Client: The target is bacterial small ribosomal subunit protein bS16: MLVIRMRRTGSKKRPFFRVVISEARSKKEGEFIEVLGFYNPRTKPAVVEINKERMAHWIKNGARPSDSVRTLLKGHLTKDRASVDAPVTAEPTAPQA
The starting antibody Fv is: VH: QVQLVQSGAEVKKPGESVKVSCKASGYSIDEGAIHWVRQAPGQGLEWMGWIIPIIDETQYNEKFKGRVTITADKSTSTAYMELSSLRSEDTAVYYCARMVFSSDYWGQGTTVTVSS VL: DIQMTQSPSSLSASVGDRVTITCKASQNINRFLAWYQQKPGKAPKLLISSASKLQSGVPSRFSGSGSGTDFTLTISSLQPEDFATYFCQQNLGLSYTFGQGTKVEIK

A model of the two together, with the target as the first chain:
């Protein structure tokens, strides 16, 4: 099952999160299919930037947002970003489902 | 267990509207997407659109844009599809579906008959 | 819009036959292709996602292959319960398009 979840990429004093699509049973940091956006809690207001087109693509095909991603989206999804320059990307693999 | 239960059959006249409901149980509809697909008698499947309640997004097949409205009520876990300005060509079975990578879930279908 | 063209539109086959159905996309859809089975009076059922990923509970005689624009569904040894209509479906981007369907009938 594919899930959309947050992955911490910042330091303890400088938290920063990527929003990624990955396999539900993946326990390893860095195992993901695609970066869908980021969350910077350090700014005021916090910055949430989501590629809504890519997120919709995965959700329409059955990916499930995690509880933390759902909370993020409910609280912060007031900005639409047509493209996302992710600060760190892994090479996307072919979709699993 | 995920179940999608649709409202009952409708008989309509040309120019009227129809609103079909789709109640989800076994999950909340803000966890994913609900699709609407129709099938005219003896014909293939035709995707009409989807709604993703958690990101407040809809997408429609261009063929139906301007006549179709897809909505959701998160509190009742129910999606709706409304088709306006009905024509005889809109006679079909209308399905709601949740499509997941490992399995899909379909409603039982709602027959809409539009007769002049 | 991405057009999906299936071949053949219908076929007749016997139990035990190898059946091949093809689906062509009007543009590159990578591996964003699903196969559905539909029996009369019933909702469609997903068989294969991502061009080749067999769904849980689907018999292993079903297989899918291809990427880009050309895709194939194969039933290695047709069984009585496999007589149905089969649809391919692209799911790239924000839309879906179904092929017109292939009816597999008993000979």

Consultant: All structures and binding outcomes here are predictions from modelled complexes, not measurements.

Client: Numbering each chain sequentially, HC Ala33 in CDR-H1 rests against target Ile59 and Lys60. Does Ala33Trp weaken or strengthen the grip?

Consultant: It weakens the predicted grip. No reliable pose emerges, so new contacts are unknown, but an indole probably cannot fit where a methyl group sits.

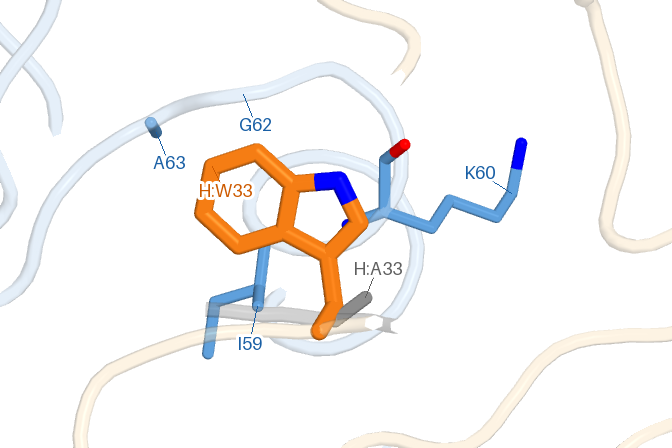
HC Ala33Trp near target Ile59, Lys60, Gly62 and Ala63, with the old side chain gray, the new one orange and target residues blue. The close-ups each come from a single predicted structure, whose polar contacts are dashed; the description keeps to bonds found in a majority of the models.

Client: The backbone of LC Gly93 in CDR-L3 hydrogen-bonds to target His57 and Lys60. What's the binding outcome of Gly93Ser?

Consultant: No meaningful shift is predicted. Ser93 keeps only the Lys60 bond. Packing on Lys60 passes from HC Ala33 to LC Leu94, so the changes may offset each other.

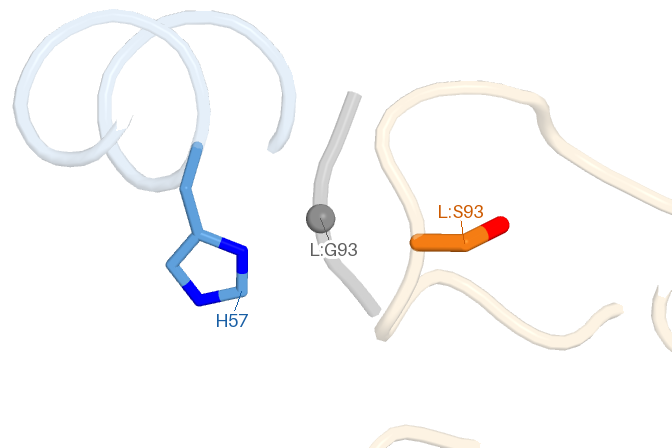
LC Gly93Ser beside target His57.

Client: HC Met99 in CDR-H3 shares a backbone hydrogen bond with target Gly62. What's the verdict on Met99Glu?

Consultant: Unfavourable, with much weaker predicted binding and no dependable pose. Glutamate has the same backbone, so perhaps its charge is poorly accommodated or unsettles the loop.

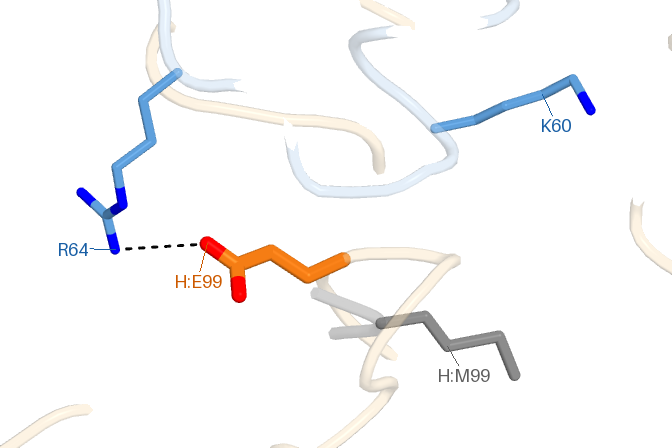
HC Met99Glu with target Lys60 and Arg64.

Client: LC Asn91 lies against target Asn61, and its backbone bonds to Lys60 and Asn61. Does the Asn91Asp variant lose affinity?

Consultant: No, predicted affinity is preserved. The similarly shaped aspartate keeps those contacts, although HC Phe101 loses its backbone bond to Asn61. The added charge brings no evident benefit.

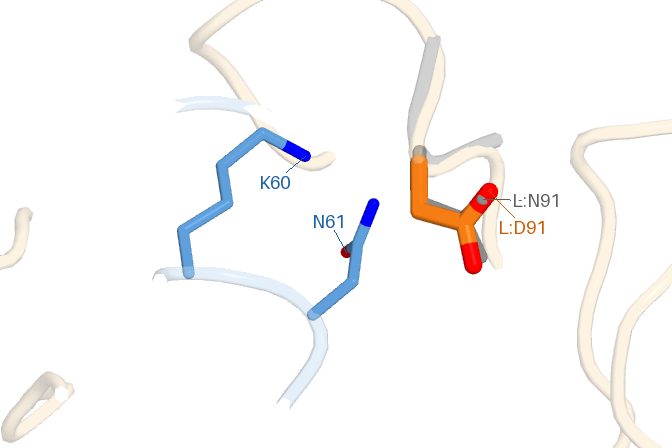
LC Asn91Asp with target Lys60 and Asn61.

Client: LC Leu94, next to Gly93, touches target Glu53 and Ala56. True or false: Gly93Asn with Leu94Gln would boost affinity.

Consultant: False; computed affinity stays level. Asn93 keeps only the Lys60 bond, and Gln94 merely grazes Glu53 and Lys60. HC Ala33 leaves Lys60, while HC Glu31 gains packing on target Arg70. This stretch seems to tolerate some polar substitutions. The starting design remains the parent.

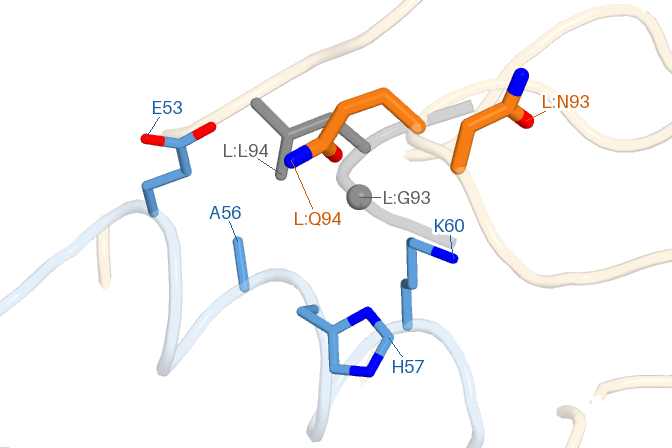
LC Gly93Asn and Leu94Gln with target Glu53, Ala56, His57 and Lys60.

Client: HC Ile54 in CDR-H2 packs against target Arg70, Leu73 and Lys74. Does Ile54Leu weaken or strengthen the grip?

Consultant: It strengthens the modelled grip, and this candidate becomes the parent. Leu54 keeps Arg70 and Leu73 and exchanges Lys74 for Pro65, while HC Ile55 leaves Leu73. Leucine branches farther from the backbone, which probably suits the greasy patch formed by Pro65, Leu73 and the stem of Arg70.

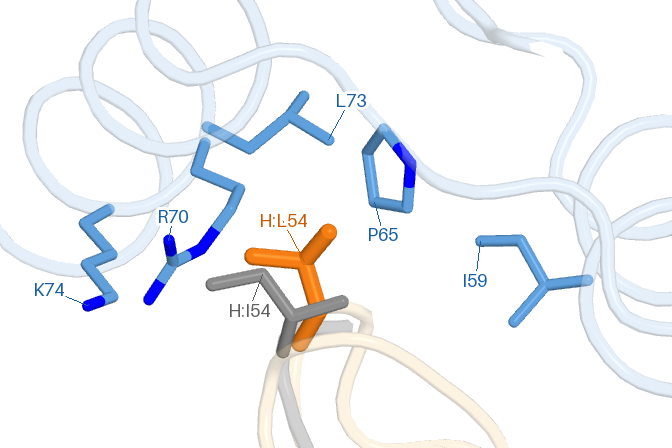
HC Ile54Leu among target Ile59, Pro65, Arg70, Leu73 and Lys74.

Client: With Leu54 on that patch, HC Val100 just brushes target Asn61 and Gly62. What's the outcome of Leu54Val with Val100Asn?

Consultant: A reduction in predicted binding. Val54 holds Arg70 and Leu73 but misses Pro65, and Asn100 settles against Gly62. HC Ile55 regains Leu73, while LC Phe32 loses target Trp58. Valine's shorter reach is a plausible cause, though either substitution could be responsible.

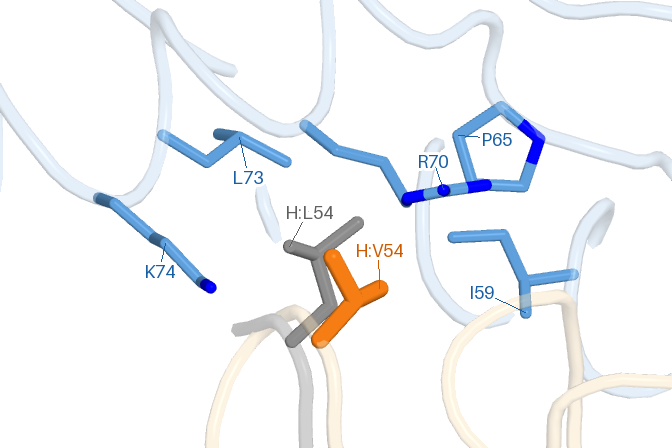
HC Leu54Val with target Ile59, Pro65, Arg70, Leu73 and Lys74.

Client: HC Glu31 now forms a salt bridge with target Arg70, and HC Ile55 sits on target Met55 and Ala56. What's the verdict on Glu31Arg with Ile55Thr?

Consultant: Strongly unfavourable in the prediction, with no trustworthy pose. Arginine would bring positive charge toward target Arg64 and Arg70, and threonine offers less hydrophobic surface. Either or both could hurt.

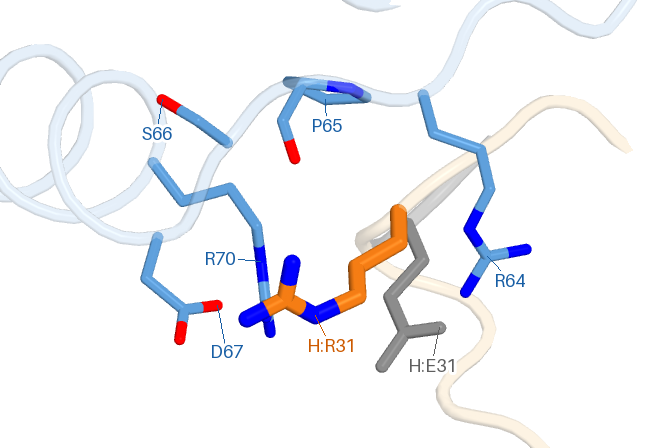
HC Glu31Arg, overlaid on the parent's pose, near target Arg64, Pro65, Ser66, Asp67 and Arg70.

Client: HC Phe101 contacts target Trp58 and Asn61, with a backbone bond to the latter. LC Tyr96 packs on Lys60 and hydrogen-bonds to its backbone and to Asn61. Does Phe101Trp with Tyr96Arg lose affinity?

Consultant: Yes, predicted affinity is lost. Trp101 keeps the old contacts and adds target Leu2 and Gly62, while LC Phe32 loses Trp58. Arg96 retains the hydrogen bonds but replaces ring packing with a positive charge beside Lys60. Repulsion may contribute, though the pair cannot be separated.

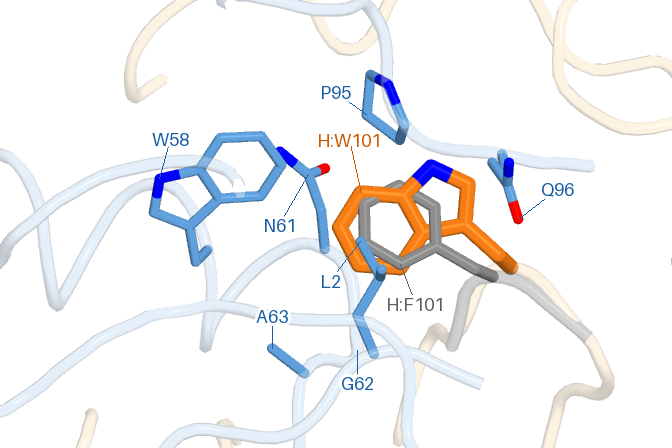
HC Phe101Trp with target Leu2, Trp58, Asn61, Gly62, Ala63, Pro95 and Gln96.

Client: The parent still has HC Phe101 on target Trp58 and Asn61, and LC Asn91 bonded to Lys60 and Asn61. True or false: Phe101Trp with Asn91Gln would boost affinity.

Consultant: True, predicted affinity rises greatly, and both substitutions enter the parent. Trp101 now lies against target Met1 and Arg64, its backbone bonding to Gly62. Gln91 keeps asparagine's contacts, and LC Ser95 adds a backbone bond to Lys60. A broad indole plausibly suits methionine and arginine side chains, but Trp101 also appears in the preceding, weaker candidate, so the credit belongs to the combination.

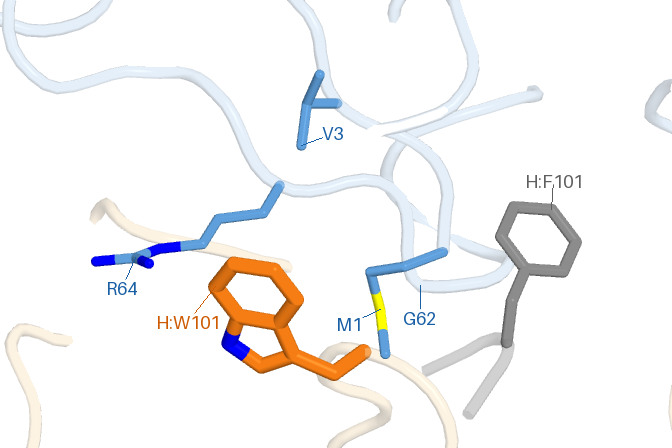
HC Phe101Trp, with the earlier binder overlaid on the new pose, near target Met1, Val3, Gly62 and Arg64.

Client: LC Gly93 still bonds to target His57 and Lys60. Does Gly93Gln weaken or strengthen the grip?

Consultant: It weakens the computed grip. The His57 bond disappears, as does LC Ser95's bond to Lys60, although LC Leu94 gains packing on both residues. Serine and asparagine also give up His57 without a penalty in an earlier parent, so the cost may come from glutamine's length or the lost Ser95 bond.

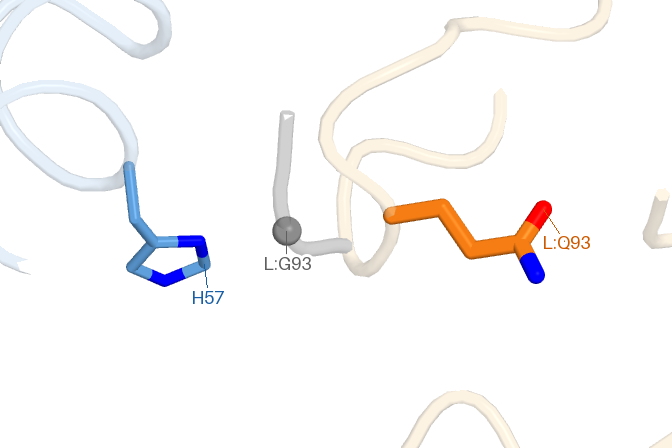
LC Gly93Gln beside target His57.

Client: HC Glu31 both packs and pairs with target Arg70. What's the outcome of Glu31Asp?

Consultant: No meaningful shift in predicted binding, so Glu31 stays. Asp31 gives up the packing but forms salt bridges with Arg64 and Arg70, and HC Leu54 picks up Lys74. Either acid seems to suit this basic patch.

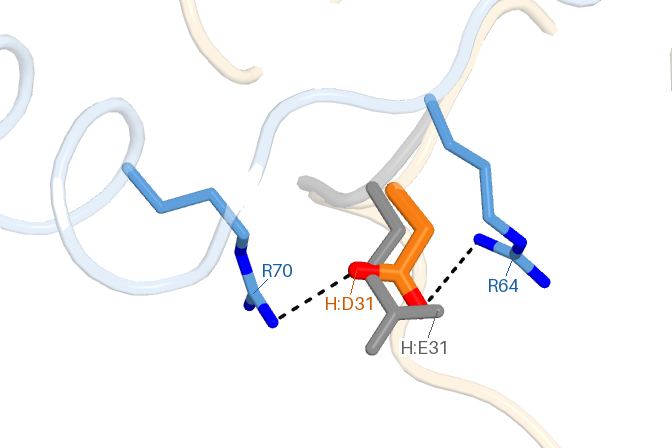
HC Glu31Asp with target Arg64 and Arg70.

Client: HC Ile55 covers target Met55 and Ala56, and its backbone bonds to Lys52. What's the verdict on Ile55Glu?

Consultant: Unfavourable, with far weaker modelled binding. Glu55 only skims Lys52 and Leu73. HC Glu31 loses its Arg70 packing, and HC Trp101 moves from Met1 and Arg64 to Leu2 and Trp58. Despite the nearby lysine, this spot apparently needs hydrophobic packing that a carboxylate cannot supply.

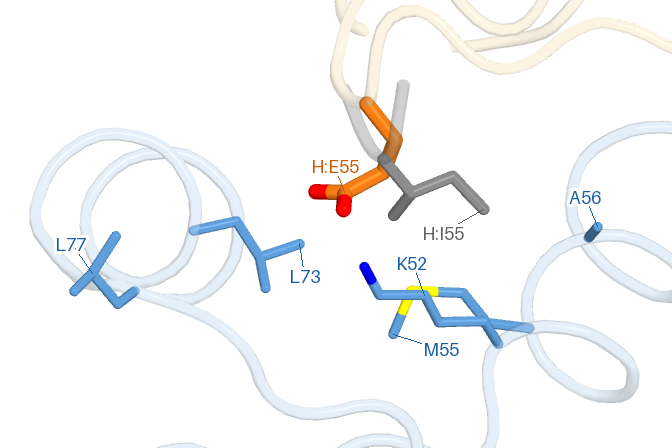
HC Ile55Glu with target Lys52, Met55, Ala56, Leu73 and Leu77.

Client: HC Ser102 has no lasting target contact, whereas Ile55 holds Lys52, Met55 and Ala56. Does Ile55Trp with Ser102Ile lose affinity?

Consultant: Yes, a great deal is lost in the prediction. Trp55 reaches target Lys52, Met55, Ile59, Leu73 and Leu77, while Ile102 hardly meets Met1. However, the backbone bond to Lys52 goes, HC Glu31 leaves Arg70, and HC Leu54 leaves Pro65. The bulky ring may displace its neighbours, though Ile102 could share the blame.

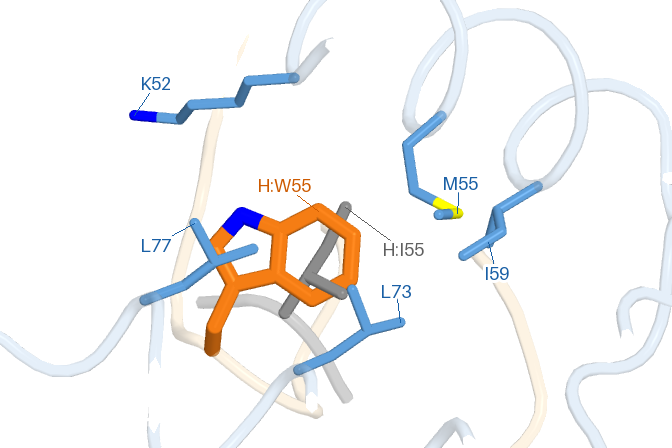
HC Ile55Trp, with the parent overlaid on the new pose, near target Lys52, Met55, Ile59, Leu73 and Leu77.

Client: LC Ser50 in CDR-L2 also lacks a steady contact, and HC Ile55 keeps the same partners. True or false: Ile55Phe with Ser50Arg would boost affinity.

Consultant: False; predicted affinity falls sharply. Phe55 packs on target Met55, Ile59, Leu73 and Leu77, and Arg50 forms a salt bridge with target Glu23. Yet the Lys52 backbone bond goes, HC Glu31 loses Arg70, and HC Leu54 loses Leu73. The echo of the tryptophan candidate suggests crowding at position 55, although neither ring is tested alone.

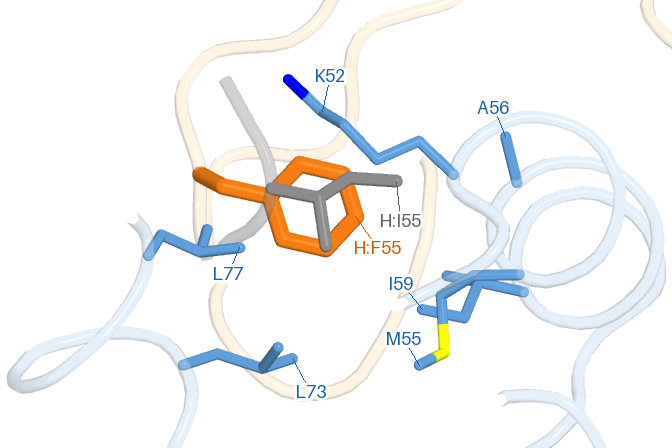
HC Ile55Phe with target Lys52, Met55, Ala56, Ile59, Leu73 and Leu77.

Client: Which design is best overall?

Consultant: The one carrying HC Ile54Leu, HC Phe101Trp and LC Asn91Gln. It is predicted to bind far better than the start, with moderate confidence in its interface. Its sequence is: VH: QVQLVQSGAEVKKPGESVKVSCKASGYSIDEGAIHWVRQAPGQGLEWMGWIIPLIDETQYNEKFKGRVTITADKSTSTAYMELSSLRSEDTAVYYCARMVWSSDYWGQGTTVTVSS VL: DIQMTQSPSSLSASVGDRVTITCKASQNINRFLAWYQQKPGKAPKLLISSASKLQSGVPSRFSGSGSGTDFTLTISSLQPEDFATYFCQQQLGLSYTFGQGTKVEIK

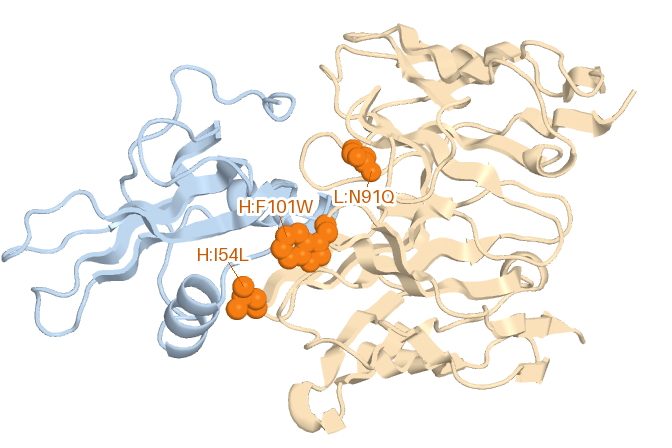
The whole final complex, with the target pale blue, the binder pale orange and side chains that differ from the start as orange spheres.

Client: What does this target want from a binder?

Consultant: The predictions favour a close fit around target Lys60 and Asn61, with hydrogen bonds from HC His35 and LC Gln91, Gly93, Ser95 and Tyr96, and packing from HC Trp50 and a small HC Ala33. They favour medium-sized aliphatic side chains in CDR-H2, with Leu54 on target Pro65, Arg70 and Leu73, and Ile55 on Met55 and Ala56. HC Trp101, paired with LC Gln91, covers target Met1 and Arg64. Acids at HC 30, 31 and 57 meet target Lys74, Arg70 and Lys52.

They disfavour tryptophan at HC 33, glutamate at HC 55 or 99, and glutamine at LC 93. On evidence from paired substitutions only, they also discourage arginine at HC 31 or LC 96, valine at HC 54, and threonine or aromatic rings at HC 55. Extra contacts seem to be worth little when they displace existing ones.